Editing a minibinder against a HicB family protein

The target is a HicB family protein from Clavibacter.

Target sequence: MSTKTYALDITREGRWWMVYCAELDATTQATKLGEVEEMARDLIAGLRDIDETSFGLSMQVIMPSEVTAMLEAADRDEREAREAQRKAADERRAALASLHADFGIPVPEVAAMFEITKSRAYSLIRDHNGAGKQVKKTPAEPRKQSEFGLSLAG

Starting binder sequence: MYRFIRDSFEASARRYRRFAERARESGGRDPELRELLRRSPRRLRQLREAARENGLPEEYREVLRHYREVRRALR

Co-folded model of the target and the binder:
């Protein structure tokens, strides 16, 4: 069932939260942000002469542009950090897999070299090989051990 | 700014007028009317405060007039 939805822009002016509906070119206000939905429904239902439950609301609090820019930069930095962590984890897994695939070191010995469990080493190599279906002949090795617990990719 | 603020008063007056008509037709069994009345003390207090700050006593009185019509229809 499709229900009409009204978009609302919410801004702070003095002690009031101003609630603007562009479709109706109309505004209401509330003193508390938690009361904005009720005030918006009263506005729309009153002006359109319809039941307050017959429509949806899409509300957006408008922040100062410099705050929005700061939040966008933080989001961008978080994405870059996740990508860098994923890349590092991929590189570590590739190194472990190469020790086994290209240098012929058995996986239990790769585990010992890096002081991780055999189960962990098999998992890391499997995840690498799952990214490109794999296992032809025997791969080779060797590799470092530390940090592998933190390098799990997202 | 006064035009935007008056929208709140106009909307509220229309809602109470509409519900006064519904109350005369259906009495107090309308769940939406009961919810409206439950919220009205807070709603009217906010409108009174806004009216005081913006010099809109007539707009507030119009809302209050229709609210009283709802209450009268439910007697």
């Amino acid at each position: 069932m499709s229900t009409k939805t009204y978009a609302l822009d919410i801004t702070r002016e003095g002690r009031w939260w101003m609630v603007y509906c562009a479709e109706l070119d109309a505004t209401t206000q509330a003193t508390k942000l938690g009361e904005v939905e009720e005030m918006a429904r009263d506005l729309i239902a009153g002006l359109r002469d319809i039941d307050e439950t017959s429509f949806g609301l899409s509300m957006q609090v408008i922040m100062p542009s410099e705050v929005t820019a700061m939040l966008e930069a933080a989001d961008r930095d978080e994405r870059e950090a996740r990508e860098a962590q994923r890349k590092a984890a991929d590189e570590r897994r590739a190194a472990l897999a190469s020790l086994h695939a290209d240098f012929g070191i058995p996986v239990p010995e790769v585990a010992a070299m890096f002081e991780i469990t055999k189960s962990r080493a098999y998992s890391l190599i499997r995840d690498h090989n799952g990214a490109g279906k794999q296992v032809k002949k025997t791969p080779a090795e060797p590799r470092k051990q530390s940090e592998f617990g933190l390098s799990l990719a997202g | 700014m006064y035009r935007f603020i008056r929208d709140s008063f106009e909307a509220s007056a229309r809602r109470y007028r509409r519900f006064a008509e519904r109350a005369r037709e259906s009495g107090g069994r309308d769940p939406e009317l009961r919810e409206l009345l439950r919220r009205s003390p807070r709603r009217l207090r906010q409108l009174r405060e806004a009216a005081r700050e913006n010099g809109l006593p007539e707009e507030y009185r119009e809302v209050l007039r229709h609210y009283r019509e709802v209450r009268r229809a439910l007697r």

All structures here are computed, and every outcome is judged from a predicted interface rather than measured.

With R14Y+R18I, is the binder predicted to become less sticky toward the target? Yes, less sticky. In the binder's first helix, R14 rests against target G46 and hydrogen-bonds to the L47 backbone, while R18 forms salt bridges with target D49 and D51. The variant cannot be placed reliably. Losing positive charge near these acids may be the cause, though the edits cannot be separated. The starting design remains the reference, the best design so far, on which each variant is built.

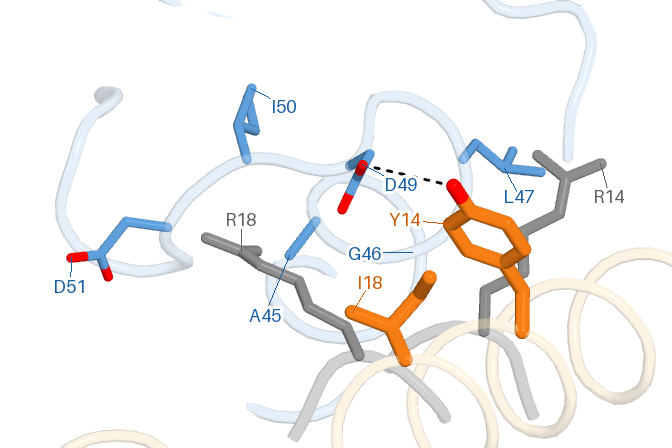
R14Y+R18I near target G46, L47, D49 and D51, with old side chains in gray, new ones in orange and target residues in blue. These views use one predicted model apiece and draw its polar contacts as dashes; the description keeps to bonds found in a majority of the models.

If Q46N were the only difference from the reference, would predicted binding remain the same? No, it would increase. In the binder's second helix, Q46 hydrogen-bonds to target E35. The shorter N46 keeps that bond, adds hydrogen bonds to target T31, including its backbone, and nestles against A30 and M39. The shorter reach seems to position the amide better. Binder S12 also gains a hydrogen bond to target D42. Q46N is carried forward.

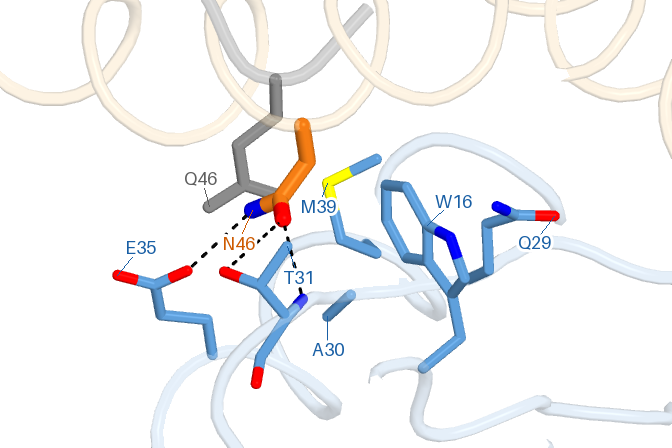
Q46N beside target A30, T31, E35 and M39.

Is A11Q harmful or helpful to modelled binding? Very harmful, apparently. Binder A11, in the first helix, lies against L43, G46 and L47 of a target helix. Glycine lets a neighbouring helix approach closely, so there is probably little room for a long polar side chain. No dependable binding arrangement emerges.

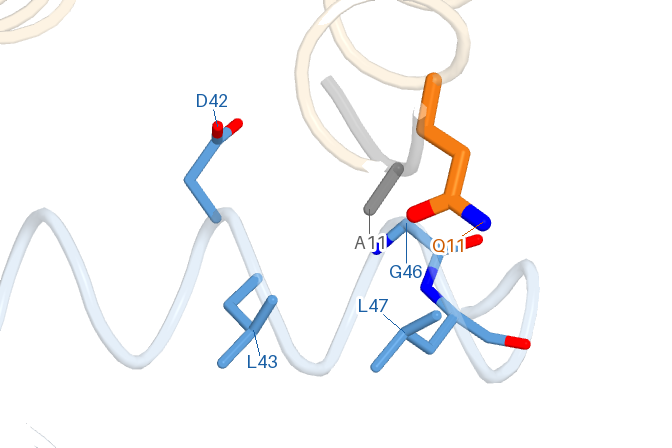
A11Q facing target L43, G46 and L47.

What effect does R42L have on predicted affinity? Affinity increases greatly. Binder R42, in the second helix, touches target E35 and forms a salt bridge with E38. Leucine gives up the bridge and lies against both glutamates, while binder R43 picks up a bridge to E38. Glutamate has a nonpolar stem, so leucine plausibly covers those carbons while its neighbour supplies the charge. R42L joins the reference.

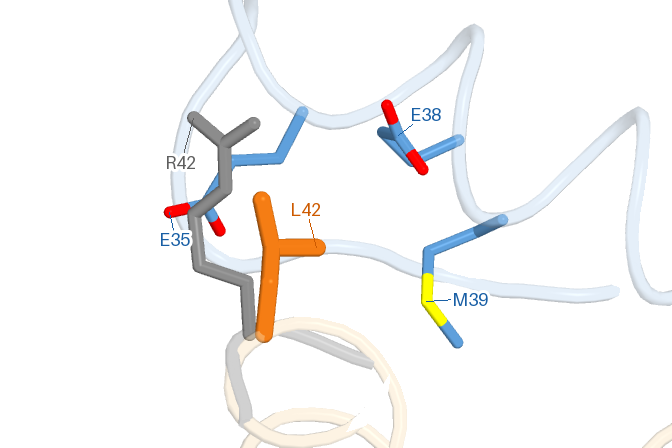
R42L next to target E35, E38 and M39.

Which word fits the predicted binding of E53F, stronger or weaker? Weaker. Binder E53, in the second helix, forms a salt bridge with target R15 and both touches and hydrogen-bonds to target W16. Phenylalanine still touches W16 but makes neither polar interaction. New contacts elsewhere, including one from binder N54 to target Q29, apparently do not compensate.

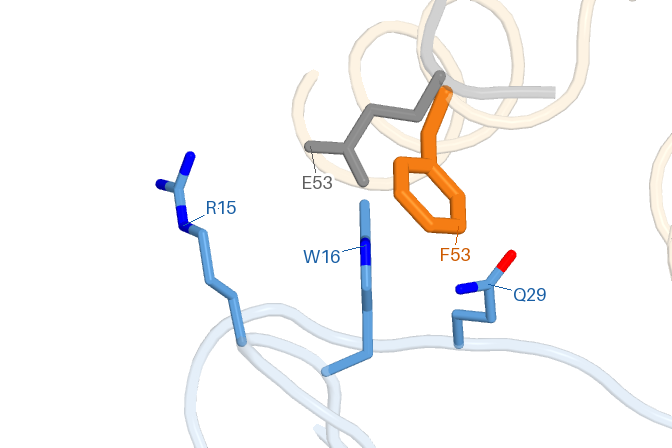
E53F with target R15, W16 and Q29.

Is F4W+L42R expected to make the binder less sticky? Yes, far less sticky. Binder position 4, in the first helix, only grazes the target around T27 with either ring. The restored R42 bridges to target E38 again, while binder R39 loses its own bridge there. Undoing the earlier leucine gain probably explains much of the drop, though W4 may contribute.

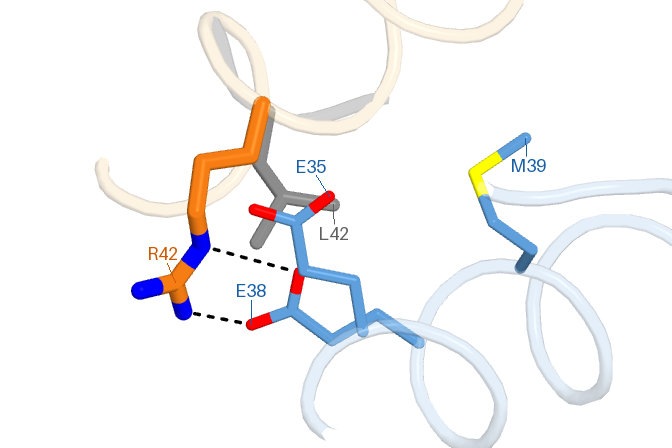
L42R beside target E35, E38 and M39.

If R15Q+R39S were the only change to the reference, would computed binding stay the same? No, it would decrease sharply. Binder R15, in the first helix, lies across target A45 and G46 and forms salt bridges with D42 and E52. Binder R39, in the second, bridges to target E38 and E52. The variant has no reliable placement, plausibly because both edits remove positive charge facing an acidic patch.

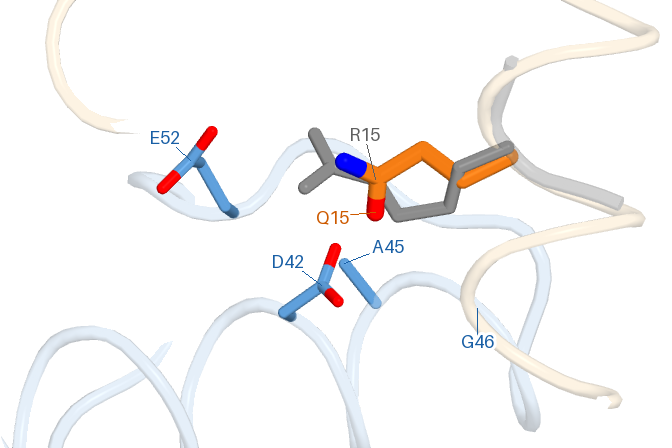
R15Q, overlaid on the reference pose, near target D42, A45, G46 and E52.

Does R15Y harm or help predicted binding? It apparently does great harm. Tyrosine offers a broad surface but cannot replace binder R15's salt bridges to target D42 and E52, and the modelled complex becomes uncertain. Here, changing position 15 alone is enough for a large loss.

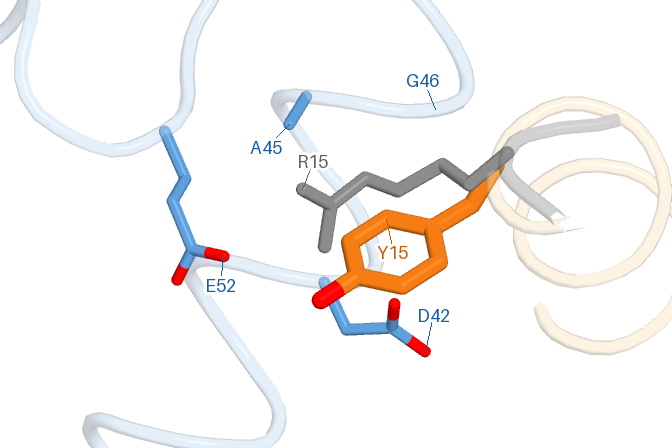
R15Y, superimposed on the reference pose, with target D42, A45, G46 and E52.

How does N46M+E53W affect computed affinity? Affinity decreases greatly. Binder M46 still contacts target A30 and M39 but loses the hydrogen bonds to T31 and E35. Binder W53 touches target W16 without the hydrogen bond to it or the salt bridge to target R15. Both sites seem to need polar partners, although each edit's share of the loss is unknown.

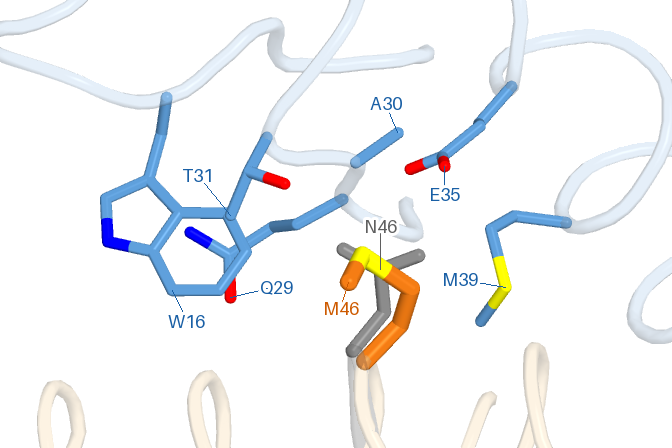
N46M among target A30, T31, E35 and M39.

Is the modelled binding of A11N stronger or weaker? Much weaker. Binder N11 stays against target G46 and L47 but loses alanine's contact with L43. As with glutamine, a larger polar group appears poorly suited to this close, nonpolar spot.

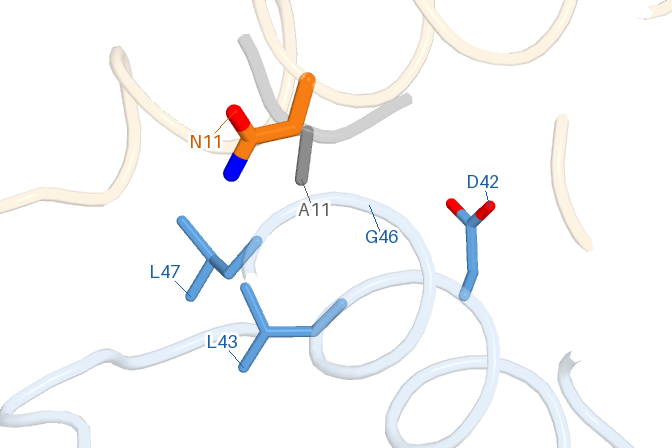
A11N against target L43, G46 and L47.

With S12T+N46Q, does the binder become less sticky in the prediction? Yes, much less. Binder S12, which hydrogen-bonds to target D42 from the first helix, gains a methyl branch, and N46 returns to the longer amide that lacked the bonds to target T31. No trustworthy complex results. The reversal probably hurts, and threonine's own effect is unresolved.

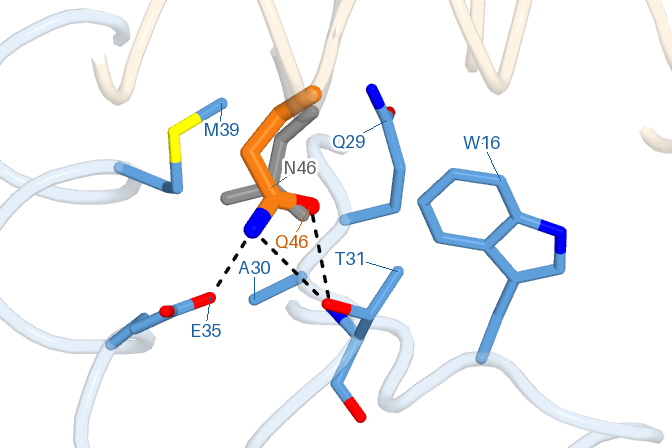
N46Q near target A30, T31, E35 and M39.

If R15L were the only difference from the reference, would modelled binding hold steady? No, it would fall steeply. Leucine touches target G46 and L47, but the salt bridges to D42 and E52 disappear. The binder shifts, so that its A11 leaves target L43 and G46 and its I5 meets target W16 and M18. This suggests that the arginine helps hold the first helix in place.

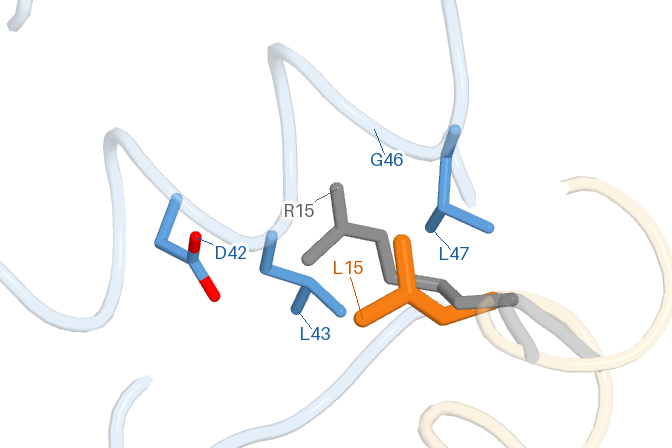
R15L with target D42, L43, G46 and L47, the earlier binder overlaid on the new pose.

Is Y2N+R45L predicted to be harmful or helpful? Very harmful, apparently. Binder Y2, at the start of the first helix, just brushes target E13, while R45, in the second, forms a salt bridge with target E35. Neither replacement keeps a consistent contact. The lost bridge is one possible cause, but the paired edits leave that open.

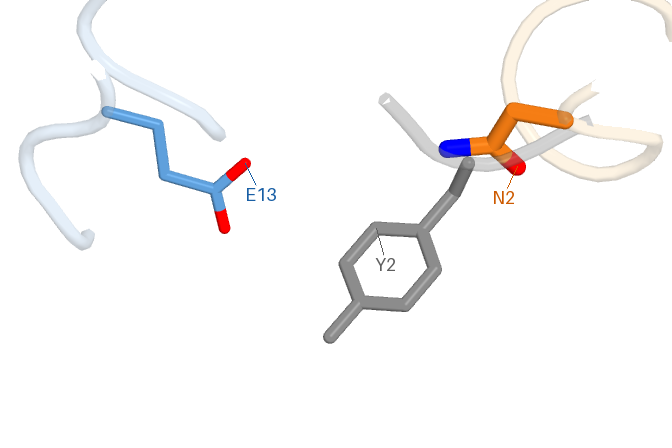
Y2N near target E13.

What does Y2A+F4N do to predicted affinity? Affinity increases. Binder A2 has no lasting contact with the target, and N4 only skims target T27, but the rings they replace hardly engage it either. A close approach between like charges, binder E32 and target D51, also disappears. The contacts at the edited positions do not explain the gain. Both edits enter the reference.

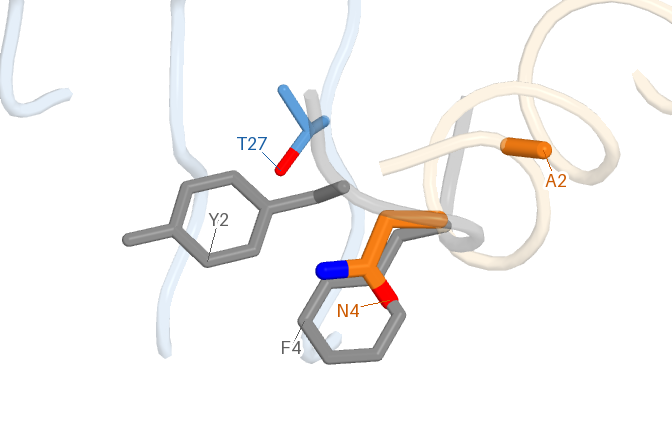
Y2A+F4N near target T27, with the earlier binder superimposed on the new pose.

Is R15E+N46Y expected to make binding stronger or weaker? Far weaker. Binder E15 puts a negative charge where arginine pairs with target D42 and E52, and Y46 puts a large ring where asparagine fits against target A30, T31 and M39. Repulsion and crowding are both plausible, but the placement is too uncertain to show either.

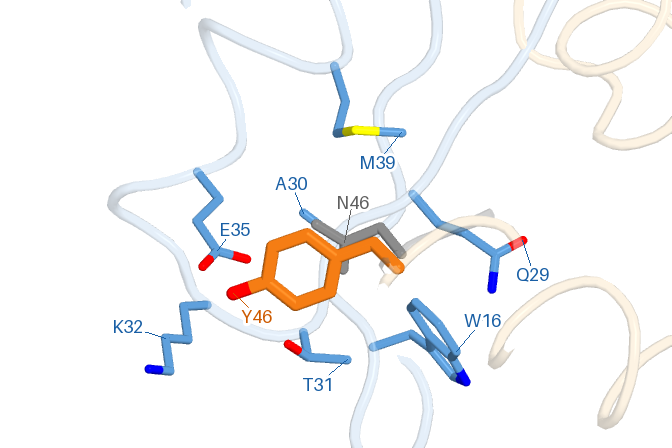
N46Y, overlaid on the reference pose, beside target A30, T31, E35 and M39.

Does A2R make the modelled binder less sticky? No, it is about equally sticky. Neither alanine nor arginine at binder position 2 holds a steady contact with the target, so the added charge seems to have no partner. The reference keeps A2.

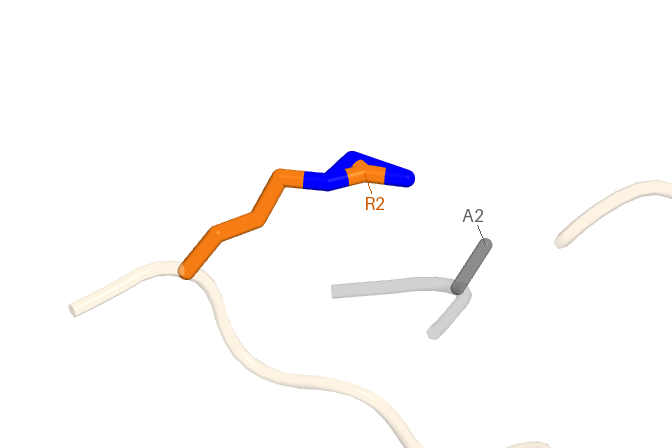
A2R, with the earlier binder overlaid on the new pose and no target residue near enough to draw.

If R15N+R45Y were the only change, would predicted binding remain the same? No, it would decrease greatly. In the reference, binder R15 pairs with target D42 and E52, while binder R45 hydrogen-bonds to target T31 and bridges to E35. Both charges are removed, and no reliable complex emerges. The earlier single edits make position 15 the likelier cause.

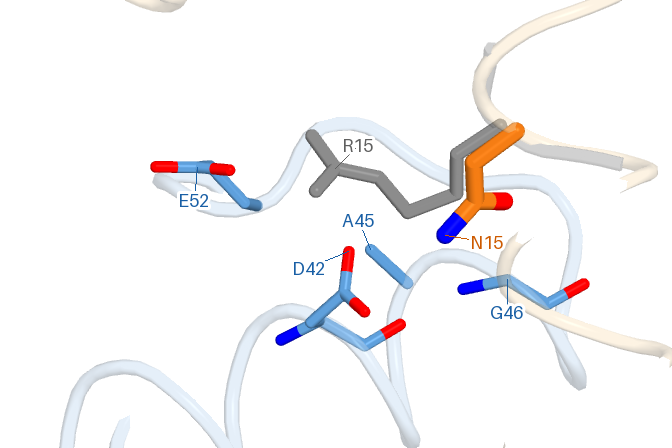
R15N, placed on the reference pose, near target D42, A45, G46 and E52.

Is I5V harmful or helpful to computed binding? Neither, apparently. Binder I5, in the first helix, leans on target Q29, and the smaller valine leans on T27 of the same strand. One contact seems to stand in for the other. The reference keeps I5.

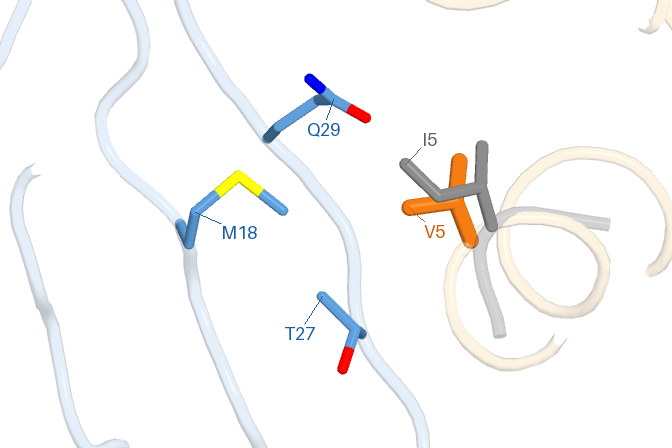
I5V beside target M18, T27 and Q29.

How does R45Y alone affect predicted affinity? It has no discernible effect. Binder Y45 loses arginine's bonds to target T31 and E35 and only grazes target R15 and T31. New hydrogen bonds, from binder N4 to the backbone of target D25 and T27 and from binder R14 to that of G46, may compensate. This points to R15N as the main cause of the loss with R15N+R45Y, and shows that the salt bridge at position 45 is not always needed. The reference keeps R45.

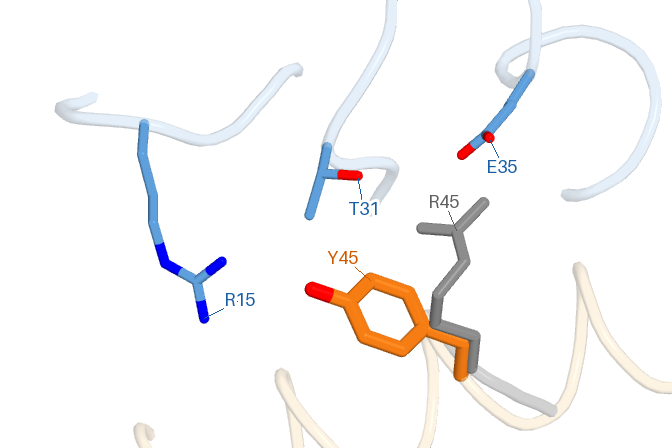
R45Y with target R15, T31 and E35.

The best design overall carries Y2A+F4N+R42L+Q46N. Its interface is modelled with confidence, and it is predicted to bind far better than the starting design.

Final binder sequence: MARNIRDSFEASARRYRRFAERARESGGRDPELRELLRRSPLRLRNLREAARENGLPEEYREVLRHYREVRRALR

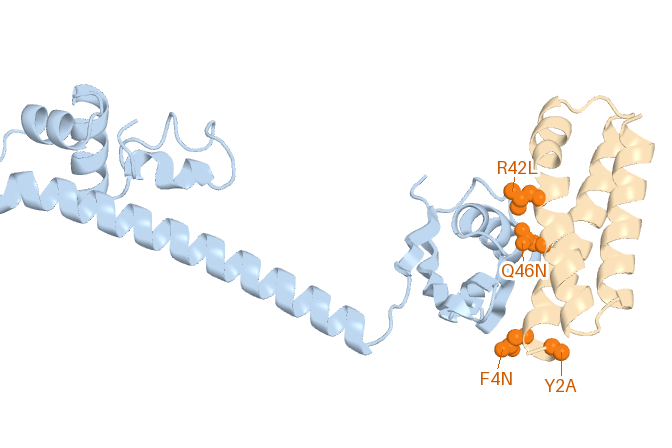
The final complex, with the target in pale blue, the binder in pale orange and the side chains that differ from the start as orange spheres.

On the binder's first helix, the predictions favor a small residue and a long, positively charged one: alanine at 11 against target L43, G46 and L47, and arginine at 15 reaching target D42 and E52. Larger amides at 11 fare badly, as does every variant that replaces binder R15. Binder S12, R14, R18 and R39 are prudent to keep, though they are changed only in paired edits.

On the second helix, the predictions favor leucine at 42 against target E35 and E38, with binder R43 supplying salt bridges beside it. They favor a short amide, asparagine, at 46 to hydrogen-bond with target T31 and E35, and glutamate at 53 to pair with target R15 and W16. Trading the polar contacts at 46 and 53 for hydrophobic bulk is best avoided. Position 45 tolerates tyrosine, although leucine there together with Y2N fares badly. The binder's N-terminal end seems less demanding: valine serves at 5, and positions 2 and 4 do better as alanine and asparagine than as the original aromatic pair.